# Tuning an antibody against bacterial acylphosphatase

The target is a bacterial acylphosphatase: MKLAEILVTGKVQGVWFRDFVKKNADVLNINGWVKNNNNGTVSITVEGKEKEIDRLIDKIKIGSLLSKVENVEVNWQPCFNKYNSFKIIR

The starting antibody Fv, numbered sequentially along each chain: VH: QVQLVQSGAEVKKPGASVKLSCKASGFTINEYGISWVRQAPGQGLEWMGEIIPVIDFLNYAQKFQGRVTITADTSTSTAYMELSSLRSEDTAVYYCARSDDDDDDDDDTDDGRLMDSWGQGTLVTVSS VL: DIQMTQSPSSLSASVGDKVTITCHASQGVDDYLAWYQQKPGKAPKPLIYAASNLYSGVPSRFSGGGSGADYTLTISSLQPEDFATYYCQQTDDAPYTFGQGTKVEIK

Predicted starting complex, target first:
Amino acid sequence: MKLAEILVTGKVQGVWFRDFVKKNADVLNINGWVKNNNNGTVSITVEGKEKEIDRLIDKIKIGSLLSKVENVEVNWQPCFNKYNSFKIIR
Amino acid sequence: QVQLVQSGAEVKKPGASVKLSCKASGFTINEYGISWVRQAPGQGLEWMGEIIPVIDFLNYAQKFQGRVTITADTSTSTAYMELSSLRSEDTAVYYCARSDDDDDDDDDTDDGRLMDSWGQGTLVTVSS
Amino acid sequence: DIQMTQSPSSLSASVGDKVTITCHASQGVDDYLAWYQQKPGKAPKPLIYAASNLYSGVPSRFSGGGSGADYTLTISSLQPEDFATYYCQQTDDAPYTFGQGTKVEIK
Repeated sequence: MKLAEILVTGKVQGVWFRDFVKKNADVLNINGWVKNNNNGTVSITVEGKEKEIDRLIDKIKIGSLLSKVENVEVNWQPCFNKYNSFKIIR
Repeated sequence: QVQLVQSGAEVKKPGASVKLSCKASGFTINEYGISWVRQAPGQGLEWMGEIIPVIDFLNYAQKFQGRVTITADTSTSTAYMELSSLRSEDTAVYYCARSDDDDDDDDDTDDGRLMDSWGQGTLVTVSS
Repeated sequence: DIQMTQSPSSLSASVGDKVTITCHASQGVDDYLAWYQQKPGKAPKPLIYAASNLYSGVPSRFSGGGSGADYTLTISSLQPEDFATYYCQQTDDAPYTFGQGTKVEIK
């Protein structure tokens, strides 16, 4: 079990991107959250099996159809099992 | 002009299923959310679920999980809602409505999800 | 699920009165709250989004307020066309639940 802090840059707000991330996290049984930042980026924090988080990151790099993902920064951290679901934070 | 036109009234017996249609014009349903909301006679609005076709995302209220199926056919600009195992308490007017992404204008503020255009409603009566 | 409770369930008022309707959420919803107006036999129409923003074409006598879990819809001077049922809806976390409605009637 690992935790990943993820920052996504590009055309990623107003394009259903947070819902896209939640859909994929739920399918992969990954807990955490996704949030739009004021500077136009998207922040994501996830806890799960490292292999499943890697799969989510691959989906994030592709992005939703209306999005254009330009950069994905990932910071790996120890997991403390803080989350029991995946939530969109507004 | 944005418009949602729903299929006509239905009369069903308990245990049957109903499939309602919602035809969109004036916008591309693929880029929006389509939600379904019902209203029993003399009662309030009840959110049933949504589809966001462009991301193939379905979200159902737990009360309807296992009985409701929401689909969209983007080639005909039509959304559908099917409700199975009908009971008398499913008698209601069923609405479809368009929703935007929470954050789909040009400013930095998150506007929240809004059901900004509604169909005319479809009465489904479930009686023995 | 977030439970939404409106108060009052109904009220009687005269043209020109100030009307205030409250909406209580079972948890904070961070201003992701919408208000709708519905007249008999018609679909709802949007009034307010994001707690306080007027939807396009809505008269300025309508205003939204509140924060956290407690929100209000205010009609500053009731007009004949404002006799309707009003619903709040939280738009923070699915399912996007509605309040039970507030019917505004002629006194």

All structures and effects here are computed predictions, judged at the binding interface rather than measured.

## The heavy-chain loops

With VH L58->P and VH T109->K, predictions say the binder may well bind far more avidly. Neither position holds a steady target contact, before or after. Elsewhere, VH V54 replaces VH I55 against target W16, and VH D102 and D104 gain backbone hydrogen bonds to target G14 and Q13, while VH D103 loses its bond to target N36. The loops may be settling differently, though neither mutation can be credited alone. Both carry forward.

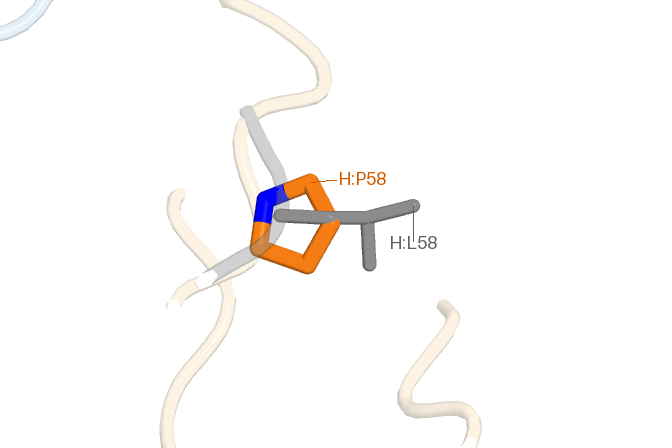
VH L58->P, with no target residue near enough to draw; close-ups show old side chains in gray, new ones in orange and target residues in blue. Dashes in these pictures mark polar contacts in a single prediction; the text goes by what most predictions agree on, which may be fewer bonds.

The next mutant, VH D101->F, is predicted to be a much worse binder. In CDR-H3, the aspartate hydrogen-bonds to the backbone of target W16 and forms a salt bridge with target R18. A bulky phenyl ring can do neither, which may be why no reliable binding pose emerges.

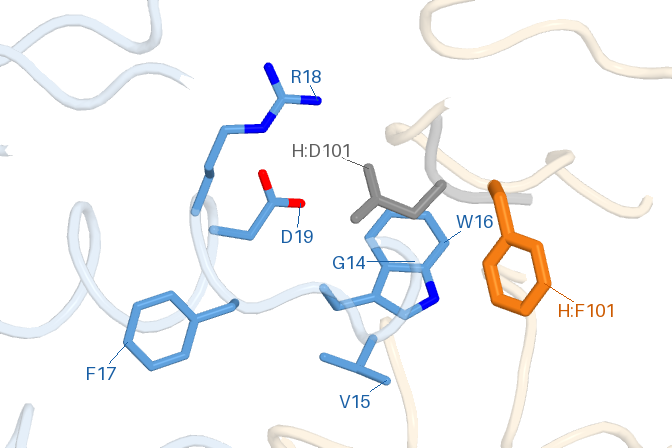
VH D101->F beside target residues G14 through D19.

Swap in VH Y32->F and VH I55->P, and the modelled binder ends up much weaker. VH residue 32 grazes target W16 either way, but proline gives up isoleucine's packing on target D19 and F20 and its backbone hydrogen bond to target K23. The pose shifts too. Proline is the likelier cause, though the pair leaves that unproven.

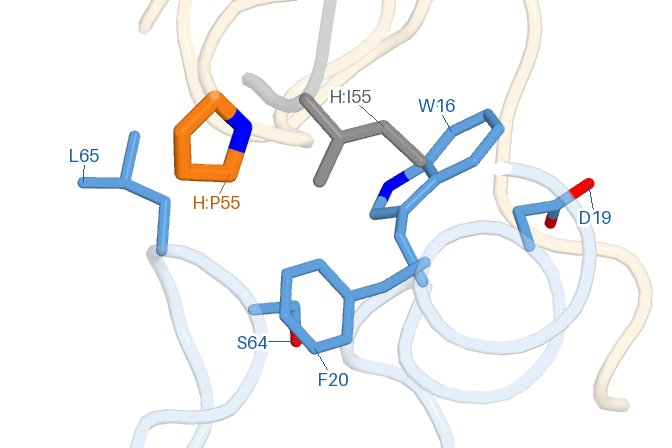
VH I55->P with target W16, D19, F20, S64 and L65.

## Around target W16

The VH D100->L mutant's predicted affinity is lower than that of the best design so far. Both side chains only brush target W16, yet neighboring VH D101 loses its salt bridge, and VH D102 and D104 lose backbone hydrogen bonds. The aspartate may help shape the loop.

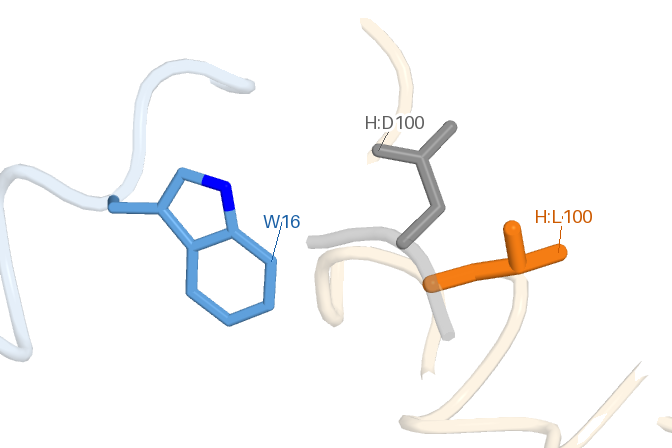
VH D100->L near target W16.

If the binder takes VH I52->L, it is expected to bind less strongly. Both isomers rest against target W16 and D19, so the contacts don't explain the drop at this CDR-H2 position.

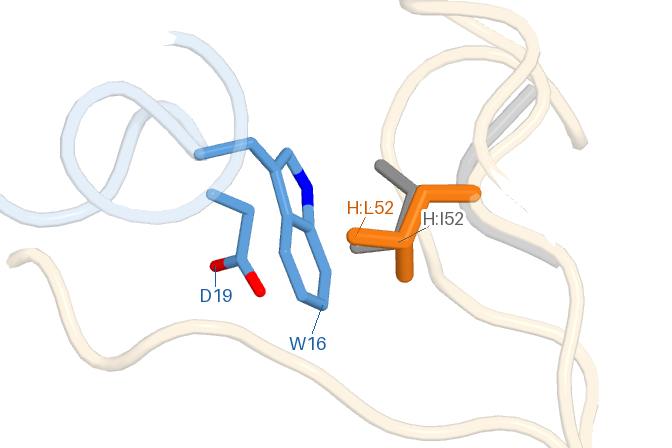
VH I52->L with target W16 and D19.

With VH I52->T in place, predicted engagement is far worse than for the best design so far, and the binder cannot be placed with confidence. Threonine keeps isoleucine's branching but is smaller and polar. Together with the leucine result, this suggests that both shape and hydrophobic bulk matter here.

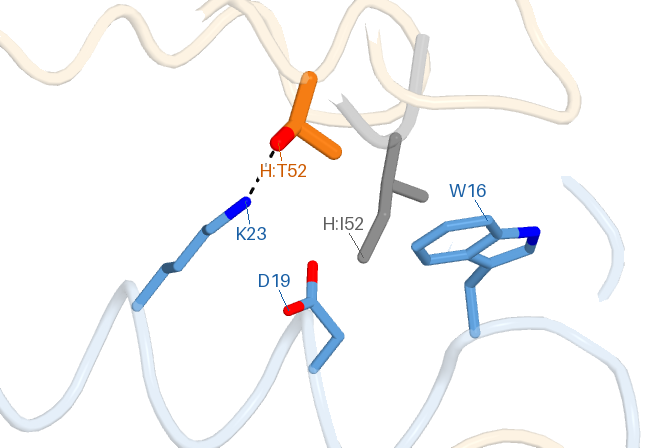
VH I52->T with target W16, D19 and K23.

With VH G33->A, the modelled binder may well hold the target more avidly. Glycine hardly reaches target W16, whereas alanine packs against it, plausibly filling a small gap with its methyl group. VH D105 also gains contact with target G40. This CDR-H1 mutation is kept.

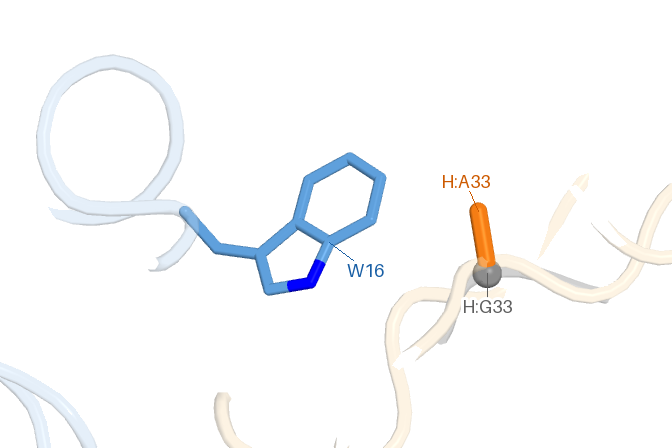
VH G33->A next to target W16.

For VH S99->P, the prediction is a much worse binder. Serine only skims target W16, yet the mutant has no dependable pose. Proline restricts the backbone and removes its amide hydrogen, which could distort the base of CDR-H3.

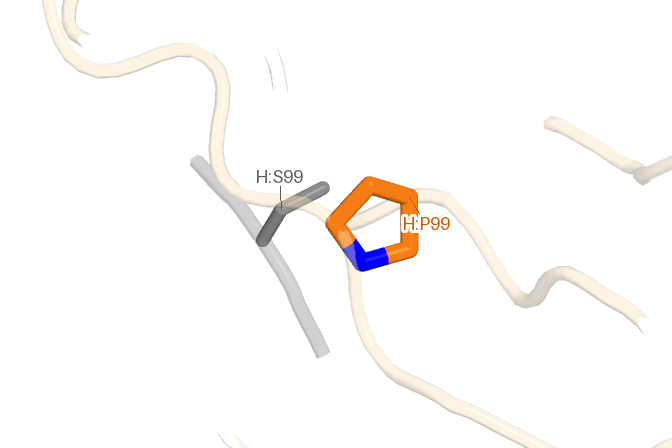
VH S99->P, with no target residue close enough to show.

Swap in VH V54->A and VH D103->S, and predicted binding ends up weaker. Valine touches target W16, L65 and L66, while alanine reaches only L65. Serine keeps the packing on target Q13 and adds a hydrogen bond to it. Lost hydrophobic contact probably outweighs that gain, although neither mutation is tested alone.

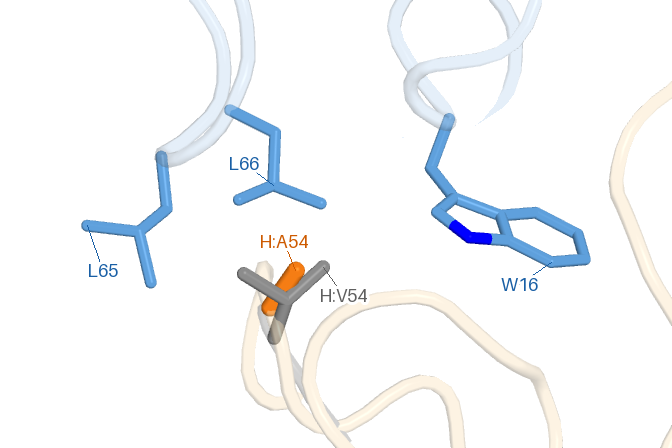
VH V54->A with target W16, L65 and L66.

The VH D101->N mutant's computed affinity is far below that of the best design so far. Asparagine still lies against target G14 and W16, but it trades hydrogen bonds to the target's V15 and W16 backbone for bonding to G14, and loses the salt bridge to target R18. Since size hardly changes, the site appears to want a carboxylate, which suits both backbone amides and arginine.

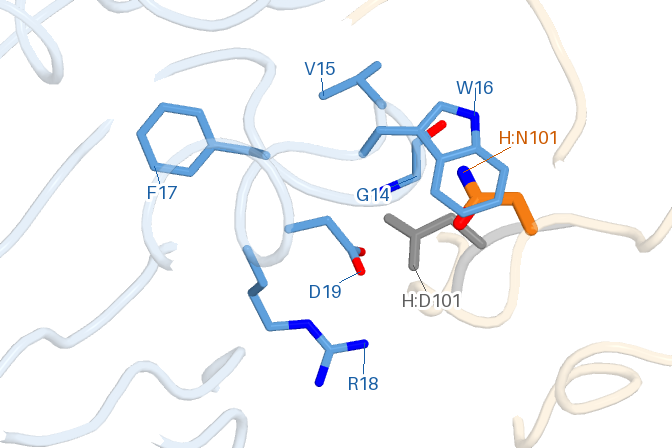
VH D101->N beside target residues G14 through D19.

## The light chain and target R90

If the binder takes VL Y96->W, it is expected to bind more strongly. Tyrosine hydrogen-bonds to target R90, while tryptophan makes no lasting target contact, and VL D92 loses its backbone bond to that arginine too. However, VH R113 now packs against target R90, where before it was just a nearby like charge. The benefit may therefore be indirect, through a better arrangement of the arginines. The mutation carries forward.

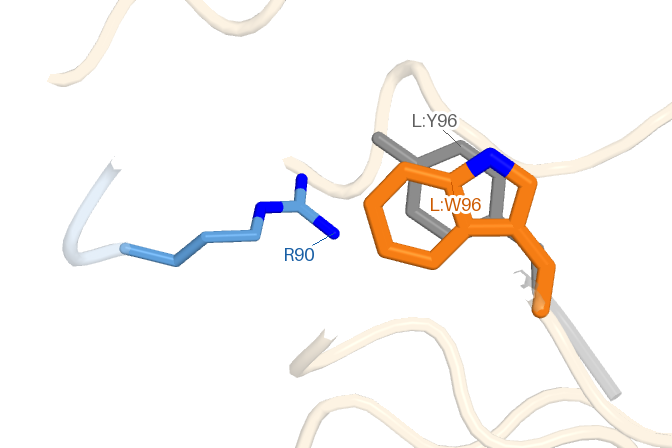
VL Y96->W with target R90.

With VL Y32->L in place, modelled engagement is much poorer. Leucine still touches target R90, but a flat aromatic ring may suit arginine's charged group better. CDR-H3 also rearranges, gaining contacts with target R18 and N38 but losing backbone bonds to target Q13, G14 and N36.

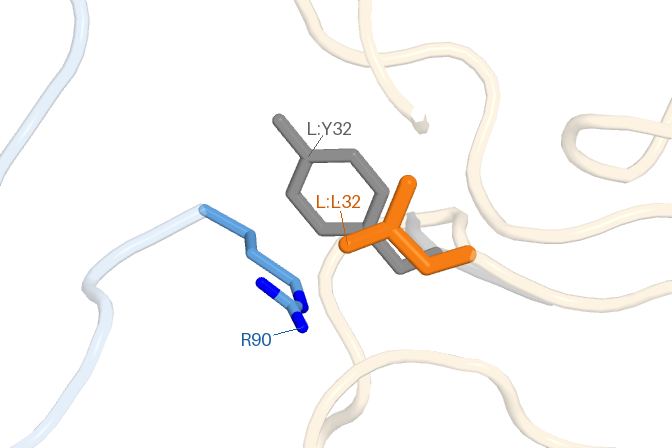
VL Y32->L with target R90.

## CDR-H3 and its neighboring loops

With VH D104->K, the binder may well bind far less avidly, going by the prediction. Aspartate sits against target N36 and bonds through its backbone to target Q13, while lysine finds no stable partner. VH D102 and D105 lose backbone bonds too, suggesting that the longer, oppositely charged side chain unsettles this stretch.

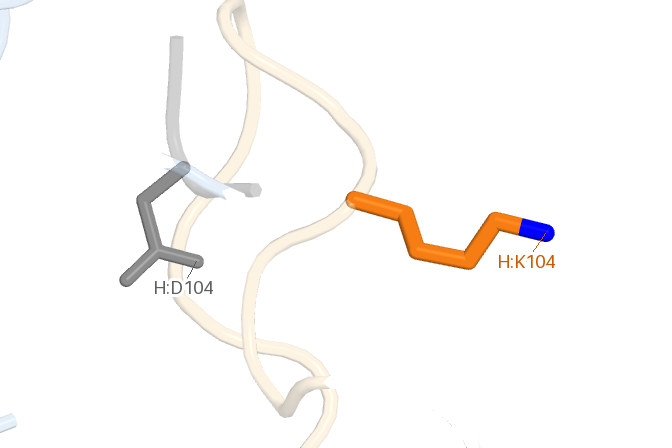
VH D104->K, with the old binder laid onto the new pose and no target residue in drawing range.

VH R113->W comes out as a much worse binder in the prediction. Arginine packs against both target W16 and R90, whereas tryptophan merely grazes R90, and VH D102 and D104 lose backbone bonds. A rigid ring probably cannot fit where the long, flexible side chain does.

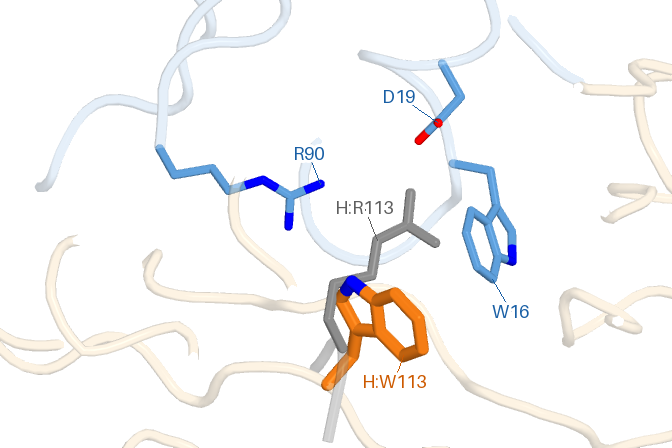
VH R113->W with target W16, D19 and R90.

Swap in VH E31->D and VH D105->G, and computed binding ends up far weaker. VH residue 31 keeps its backbone bond to target W16. Glycine, however, gives up the aspartate's hydrogen bonds to target Q13 and G40, and nearby backbone bonds go too. The contacts point toward glycine, but this mutant cannot separate the two effects.

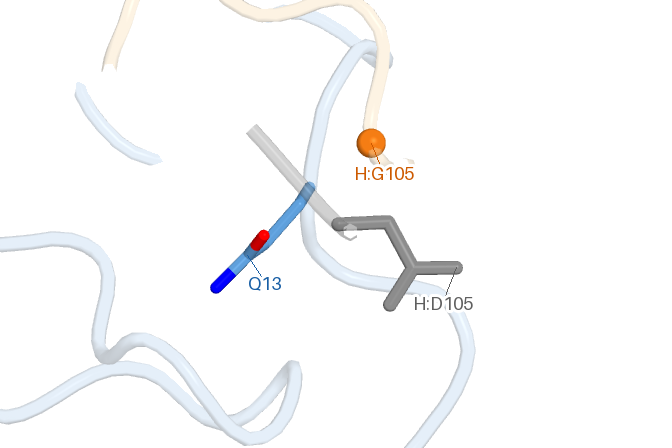
VH D105->G near target Q13, with the old binder laid onto the new pose.

The mutant with VH D56->V and VH S99->W has far lower predicted affinity than the best design so far. Beforehand, the VH D56 backbone bonds to target K23 and VH S99 lightly touches target W16; afterward, no trustworthy pose remains. Tryptophan may crowd a site that also rejects proline, though valine could contribute.

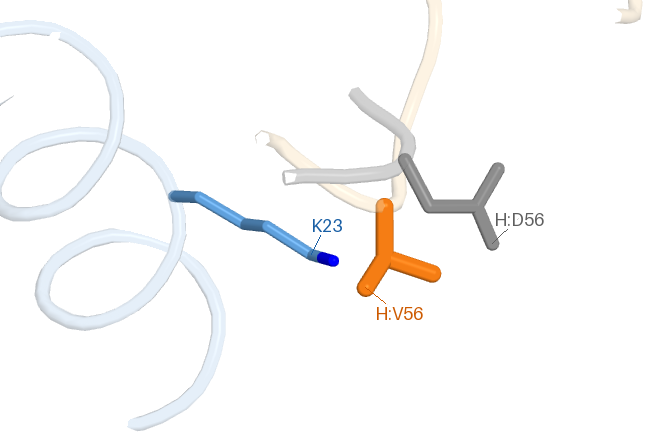
VH D56->V near target K23, with the mutant laid onto the earlier design's pose.

If the binder takes VH D103->L, it is expected to bind much less strongly. Aspartate only brushes target Q13 and G14, and leucine keeps no steady contact. Next door, VH D102 loses its salt bridge to target R18 and its backbone bond to target N36. A polar residue may be needed here to keep the loop in place.

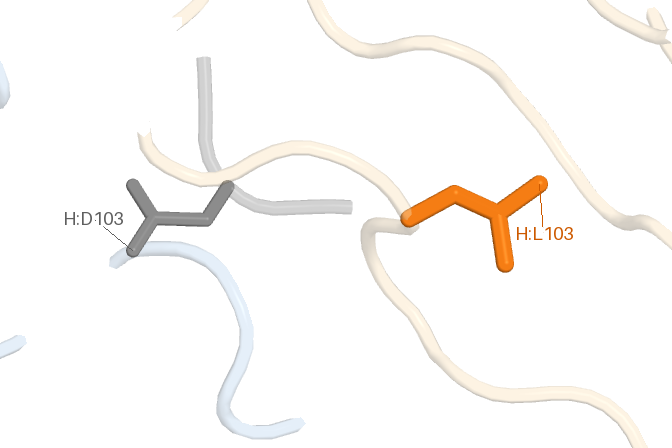
VH D103->L, with the old binder laid onto the new pose and no target residue near enough to draw.

With VH D105->G alone in place, the target is predicted to be engaged less well. Contacts with target Q13 and G40 disappear, as does the salt bridge from VL D93 to target K87. Glycine removes the carboxylate and may loosen the loop. The drop is smaller than when it is paired with VH E31->D, suggesting that the latter adds a cost in that pair.

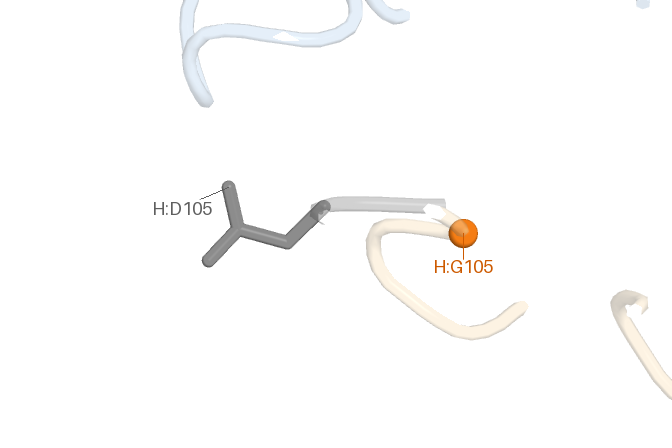
VH D105->G, with the old binder laid onto the new pose and no target residue close enough to show.

## The whole interface

The best design overall combines VH G33->A, VH L58->P, VH T109->K and VL Y96->W: VH: QVQLVQSGAEVKKPGASVKLSCKASGFTINEYAISWVRQAPGQGLEWMGEIIPVIDFPNYAQKFQGRVTITADTSTSTAYMELSSLRSEDTAVYYCARSDDDDDDDDDKDDGRLMDSWGQGTLVTVSS VL: DIQMTQSPSSLSASVGDKVTITCHASQGVDDYLAWYQQKPGKAPKPLIYAASNLYSGVPSRFSGGGSGADYTLTISSLQPEDFATYYCQQTDDAPWTFGQGTKVEIK

It is predicted to bind far better than the starting design, and its interface is modelled with confidence.

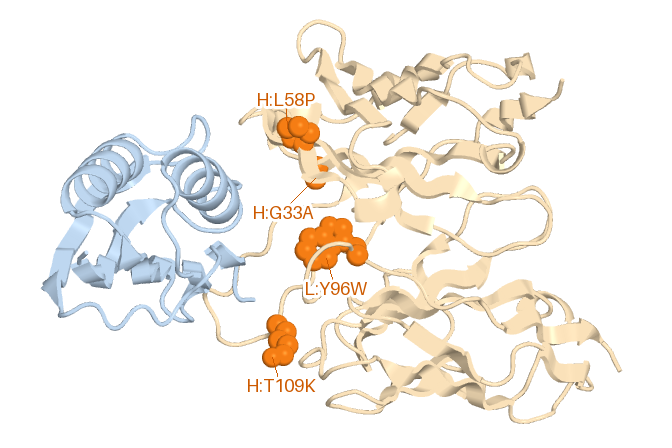
The final complex, with the target pale blue, the binder pale orange and side chains that differ from the start as orange spheres.

The predictions favor closely fitted hydrophobic side chains around target W16 and the nearby F20, L65 and L66: alanine at VH 33, isoleucine at VH 52 and, on the evidence of paired mutations, valine at VH 54 and isoleucine at VH 55.

They also favor an acidic CDR-H3. VH D101 offers a carboxylate to the target's V15 and W16 backbone and to R18, while VH D102 pairs with target R18 and R90. The aspartates at VH 104 and 105 hold target Q13, N36 and G40, and those at VH 100 and 103 seem to support the loop. Against target R90, the preferred side chains are the aromatic VL Y32 and the flexible VH R113. VL W96 and the pairing of VH P58 with K109 help without steady target contact.

The predictions argue against neutralizing or reversing those CDR-H3 charges, reshaping VH I52, or putting proline at VH 99. Even a residue that scarcely meets the target may be positioning the ones that do.